The target was a helix-turn-helix domain-containing protein from Bacillales.

Target sequence: MTVEVATNELEDIITKAVQKAIQAAHHEFIDSGWLSLKEGAKYAGVSYNTLMKYRTLGLQVCEIDGVKRISRKEIDRFFQEHSF

Starting antibody Fv, with the heavy chain (HC) and light chain (LC) each numbered sequentially: VH: QVQLVQSGAEVKKPGASVKVSCKASGYTFTYFDMHWVRQAPGQGLEWMGYIIPRNGNTKYNEKFRGKATMTSDTSASTAYMELSSLRSDDTAVYYCARDSGSDESFGYWGQGTTVTVSS VL: DIVMTQSPSTLSASVGDRVTITCKASQDVRDSLAWYQQKPGKAPKLLISDATTLQSGVPSRFSGSGSGTEFTLTISSLQPDDFATYFCQQYYFSATTFGQGTKLEIK

All structures and binding effects described here were predicted by computation, not measured in a lab.

The first candidate added HC R54E and HC S102P to the starting template and was a poorer predicted binder. In CDR-H2, R54 had rested against target R55 and T56 and hydrogen bonded to the R55 backbone, while HC S102 had only grazed target Y48. Glutamate might seem a better neighbor for an arginine, but it cannot donate that hydrogen bond, and proline may have constrained CDR-H3. No reliable pose emerged to support either explanation.

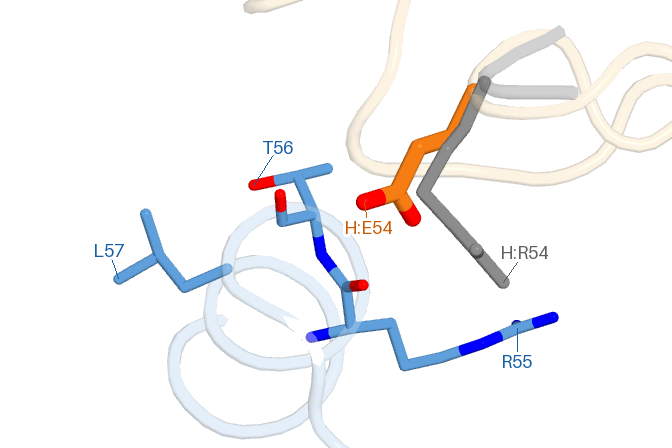
HC R54E overlaid on the template's pose, with the old side chain in gray, the new one in orange, and target R55, T56 and L57 in blue. The close-ups each come from a single predicted structure, whose polar contacts are dashed; the text counts only contacts that most of the models share.

With HC Y31M and HC Y50W, predicted affinity decreased. The tyrosine in CDR-H1 had packed against target K53 and T56, and the one in CDR-H2 against target K68. Flat rings suit the hydrocarbon part of a lysine, but tryptophan may have been too bulky here. The candidate could not be placed with confidence, so the cause remained open.

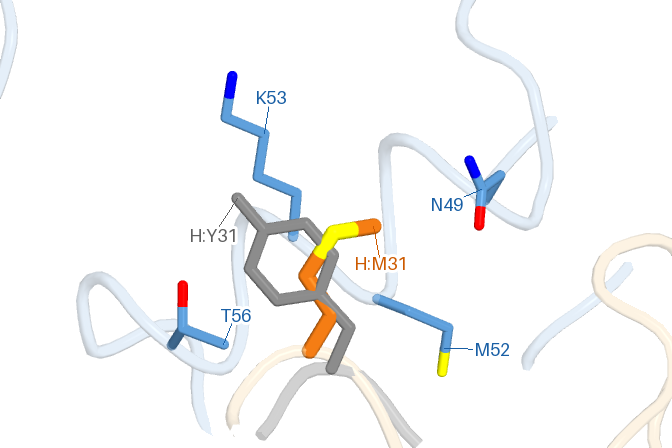
HC Y31M beside target N49, M52, K53 and T56.

The pairing of HC D103S and LC F93T was disfavored by the calculation. HC D103 had made only marginal contact with target Y48, whereas F93 in CDR-L3 had lain against target V67. The new binding geometry was uncertain, but a small, polar threonine would plausibly cover that hydrophobic valine less well.

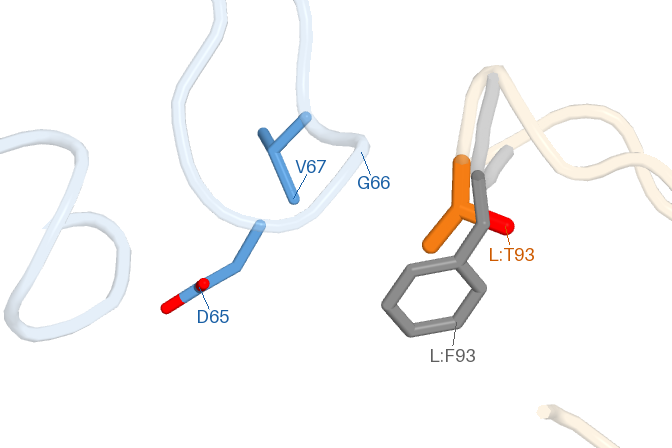
LC F93T near target D65, G66 and V67.

HC I52F with HC G101D gave a far better predicted binder, which became the template. Isoleucine had hardly reached target R55, but phenylalanine packed against it, a sensible match between a ring and arginine's flat end. In CDR-H3, glycine had only brushed target Y48 and N49, while aspartate packed against N49 and hydrogen bonded to it.

Elsewhere, HC Y50 gained a hydrogen bond to target K68, and HC E104 reached target L37. HC R54 stopped packing against target R55 and hydrogen bonded to the T56 backbone. Both mutations filled out loose contacts, so neither could claim the gain alone.

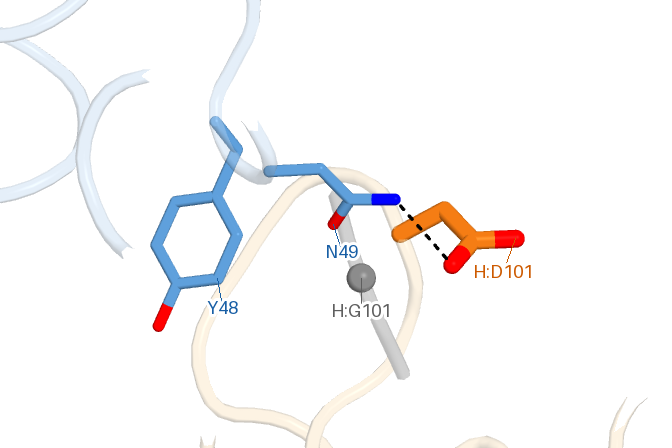
HC G101D with target Y48 and N49.

On this template, HC D99F and HC D101A decreased predicted affinity sharply. These CDR-H3 aspartates had hydrogen bonded to target Y48 and N49, respectively, which are neighbors on a helix. Neither replacement side chain can form such a bond. Losing that polar pairing was a likely cause, although the model offered no dependable pose to inspect.

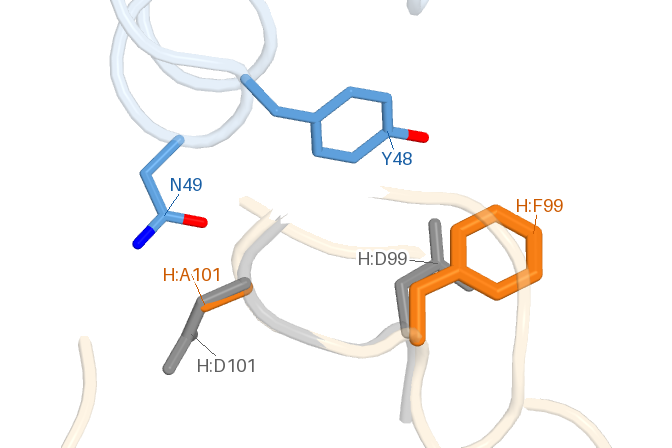
HC D99F and HC D101A alongside target Y48 and N49.

The candidate carrying HC D33I and HC D103E was strongly disfavored. D33 in CDR-H1 had formed salt bridges with target R55 and K68, while HC D103 sat at the fringe of target Y48. The complex was no longer confidently modeled. Removing an acid from between positive charges looked more damaging than lengthening a peripheral one, but the mutations were not tested separately.

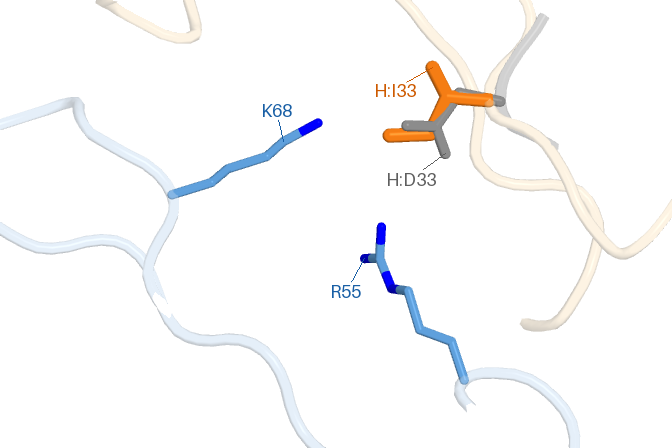
HC D33I with target R55 and K68.

Next came HC Y31N and HC R54I, and predicted affinity increased. HC N31 gave up the tyrosine's contact with target T56 but still packed against target K53 and kept a backbone hydrogen bond to target R55. HC I54 lay against T56 without arginine's hydrogen bond, and HC D99 gained packing against target Y48. Removing a positive charge near target K53 and R55 may have helped, although HC R54E had also done so in a pair that fared worse. Both mutations were carried forward.

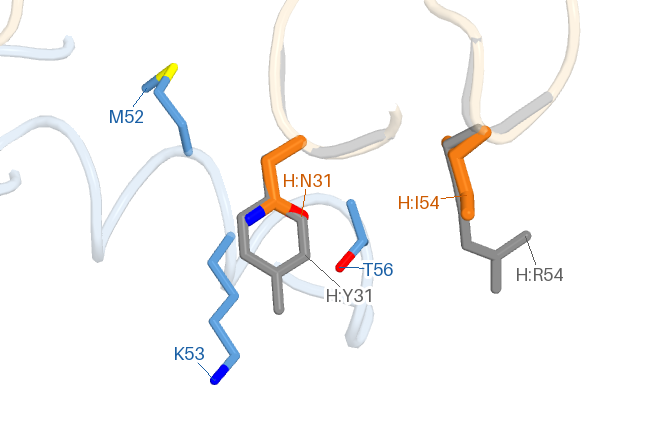
HC Y31N and HC R54I near target M52, K53 and T56, with the previous binder overlaid on the new pose.

Combining HC E104D with LC Y92R produced a much poorer predicted binder. HC E104 had packed against target L37 and Y48. LC Y92 had contacted target V67 and R69, with a hydrogen bond to the latter. In the absence of a trustworthy pose, the natural inferences were that aspartate lacked the reach of glutamate and that the new arginine was repelled by target R69.

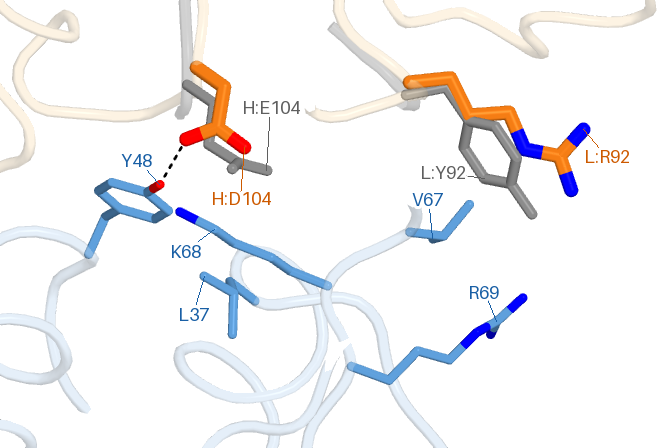
LC Y92R and HC E104D with target L37, Y48, V67, K68 and R69.

HC F32S together with LC F93H was heavily disfavored by the calculation. HC F32 had covered target N49 and M52, whereas serine left that patch and only skimmed target R55. HC D99 also lost its packing against target Y48. Since LC H93 still contacted target V67 as phenylalanine had, the missing HC ring was the likelier cause.

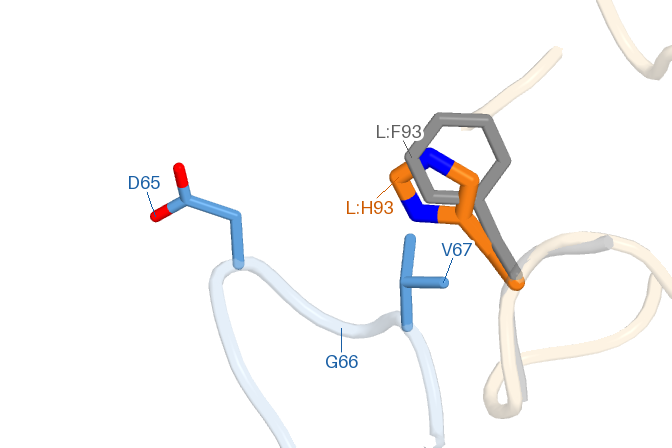
LC F93H beside target D65, G66 and V67.

When HC S100N and HC D103L were introduced, predicted affinity decreased steeply. Both original CDR-H3 residues had made only glancing contacts, S100 with target Y48 and N49, and D103 with target K38 and Y48. Those contacts did not explain so large a loss, and the candidate had no well-defined placement. A change in loop shape or the loss of negative charge may have contributed.

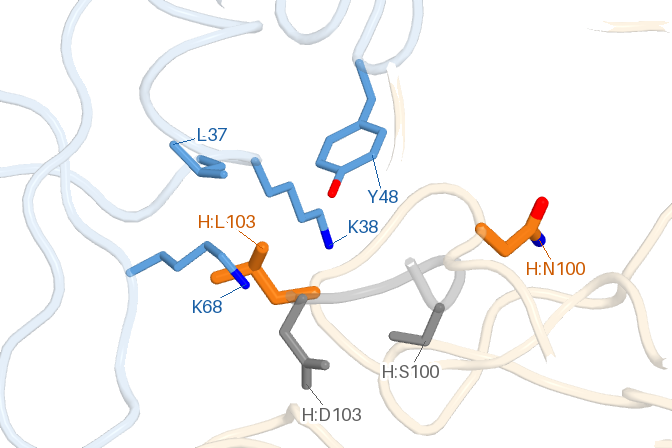
HC S100N and HC D103L with target L37, K38, Y48 and K68.

The candidate with HC I54H and LC S32D was a better predicted binder and took over as the template. Histidine packed against target T56 as isoleucine had, and nearby HC F52 now reached T56 too. Position 32 in CDR-L1 made no persistent target contact as either serine or aspartate. Snugger CDR-H2 packing could have helped, as could extra negative charge near a site rich in lysine and arginine, but the two effects were not separated.

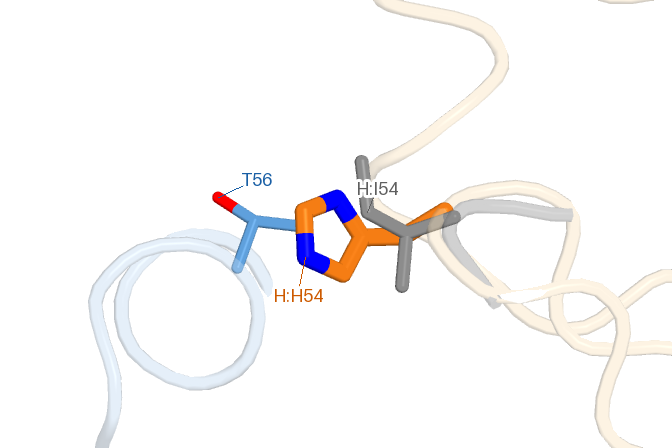
HC I54H next to target T56.

HC N31S and HC D99T decreased predicted affinity. Serine preserved asparagine's packing against target K53 and its backbone hydrogen bond to target R55. Threonine, however, lost both the hydrogen bond and the packing that HC D99 had made with target Y48, and HC F52 slipped off target T56. This pointed to position 99, where a short, branched side chain seemed unable to reach the tyrosine.

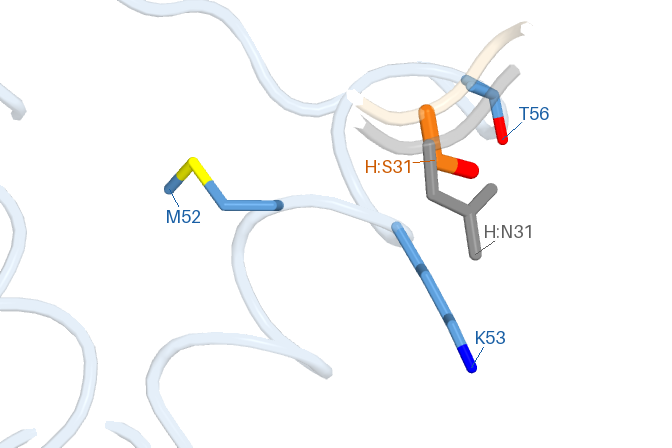
HC N31S near target M52, K53 and T56.

A candidate bearing HC N31Q and HC F52I was a far poorer predicted binder. Glutamine retained the contacts with target K53 and R55. Returning to isoleucine at HC 52 replaced the ring's packing against target R55 and T56 with a faint touch on R55. The hydrogen bonds from HC Y50 to target K68 and from HC D101 to target N49 also disappeared, and new packing of HC H54 against R55 did not compensate. The phenylalanine may therefore have helped seat the wider interface.

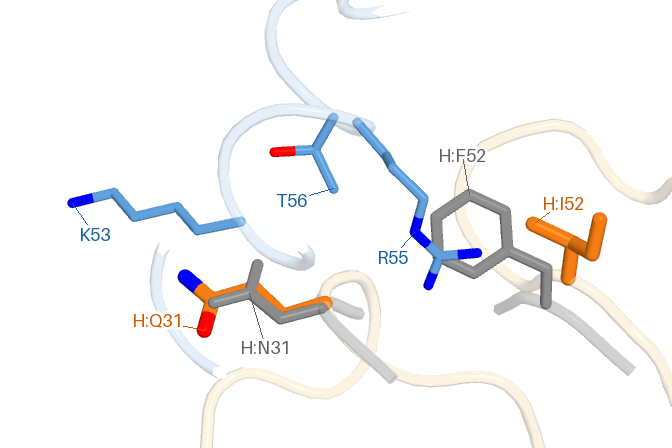
HC N31Q and HC F52I with target K53, R55 and T56.

In CDR-L3, LC Y92F plus LC S94F was disfavored. Without its hydroxyl, LC 92 lost the hydrogen bond to target R69 and most of its contact with target V67. LC S94 had hydrogen bonded to target E63, engaged the target G66 backbone through both its backbone and side chain, and packed against target K68. Phenylalanine there merely leaned on G66.

The HC contacts shifted as well. HC Y50 gained a hydrogen bond to target E63 and HC D103 packed against target K38, but HC N31 lost its bond to target R55. HC F52 and E104 came away from target T56 and Y48, respectively.

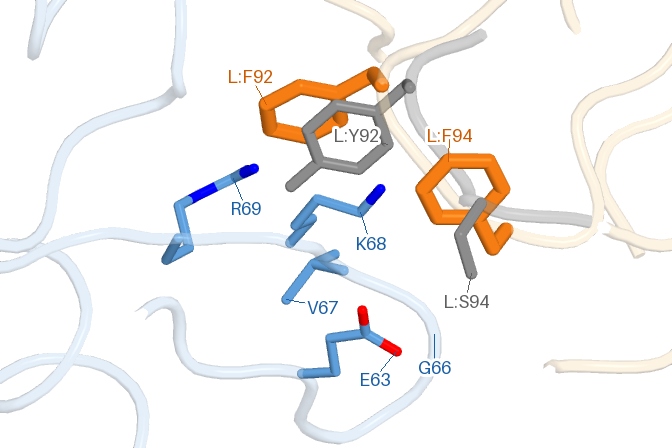
LC Y92F and LC S94F with target E63, G66, V67, K68 and R69.

Pairing LC Y92F with LC S94A also gave a poorer predicted binder than the template. LC F92 again only skirted target V67 and R69, and alanine touched target G66 without any of serine's hydrogen bonds. Because small and large replacements lost the same bonds, missing polar contacts seemed a better explanation than crowding. Both candidates included LC Y92F, however, so the cost of changing LC S94 alone remained unknown.

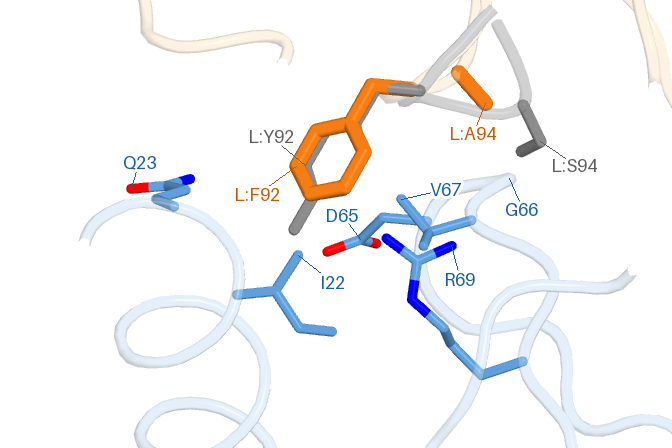
LC Y92F and LC S94A with target I22, Q23, D65, G66, V67 and R69, the previous binder being overlaid on the new pose.

With HC H54S and HC D99E, predicted affinity decreased greatly. Serine still packed against target T56, and glutamate still hydrogen bonded to target Y48, though without aspartate's packing against that ring. These modest changes did not account for the size of the drop. A smaller surface at HC 54 or strain from the longer acid at HC 99 were both possible.

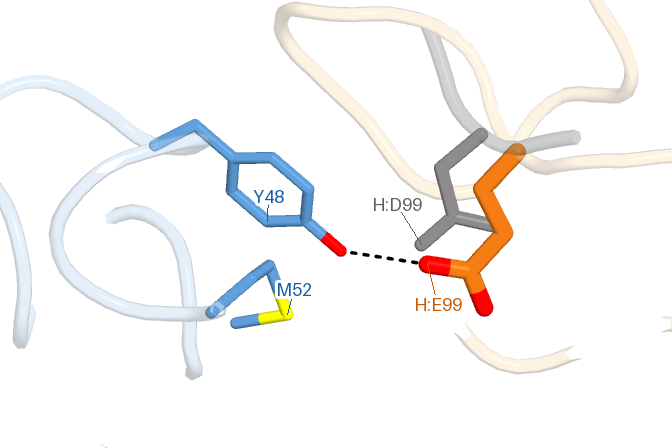
HC D99E alongside target Y48 and M52.

The best design overall was the template established by HC I54H and LC S32D. It differed from the start by HC Y31N, I52F, R54H and G101D, plus LC S32D, and was a far better predicted binder with a confidently modeled interface.

Its sequence: VH: QVQLVQSGAEVKKPGASVKVSCKASGYTFTNFDMHWVRQAPGQGLEWMGYIFPHNGNTKYNEKFRGKATMTSDTSASTAYMELSSLRSDDTAVYYCARDSDSDESFGYWGQGTTVTVSS VL: DIVMTQSPSTLSASVGDRVTITCKASQDVRDDLAWYQQKPGKAPKLLISDATTLQSGVPSRFSGSGSGTEFTLTISSLQPDDFATYFCQQYYFSATTFGQGTKLEIK

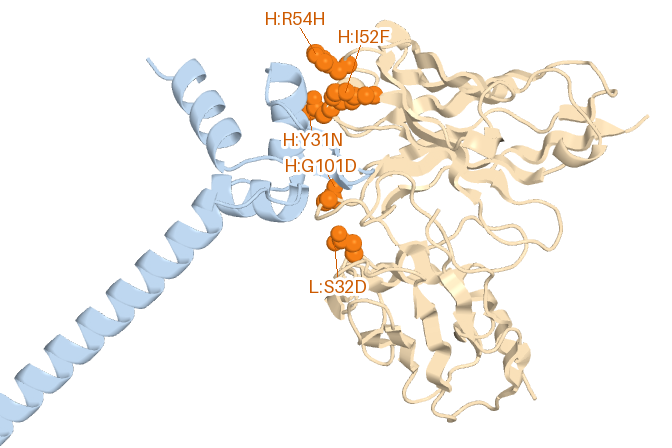
The final complex, with the target in pale blue, the binder in pale orange, and side chains that differ from the start as orange spheres.

Taken together, the predictions favored a binder that met this largely basic site with well-placed acids and aromatic rings, although paired mutations left each position's role an inference. The preferred acids were HC D33 between target R55 and K68, HC D99 and D101 at target Y48 and N49, and the longer HC E104 across target L37 and Y48. Salt bridges from LC D50 to target K38 and HC K59 to target E63 were present in the starting and final designs but were never varied.

Rings were favored at HC F32, over target N49 and M52, and at HC F52, over target R55 and T56. HC H54 beside T56 belonged to the best combination, while HC 31 kept its main contacts as asparagine, serine or glutamine. Along target E63 to R69, the calculation preferred hydrophobic LC F93 against V67, flanked by the hydrogen-bonding hydroxyls of LC Y92 and S94.

The changes to avoid, on these predictions, were removing or resizing the key acids, shrinking the HC rings at 32 and 52, stripping the CDR-L3 hydroxyls, and placing a positive charge at LC 92 next to target R69. Even the lightly contacting HC 100, 102 and 103 deserved caution, since every candidate that changed one of them was disfavored.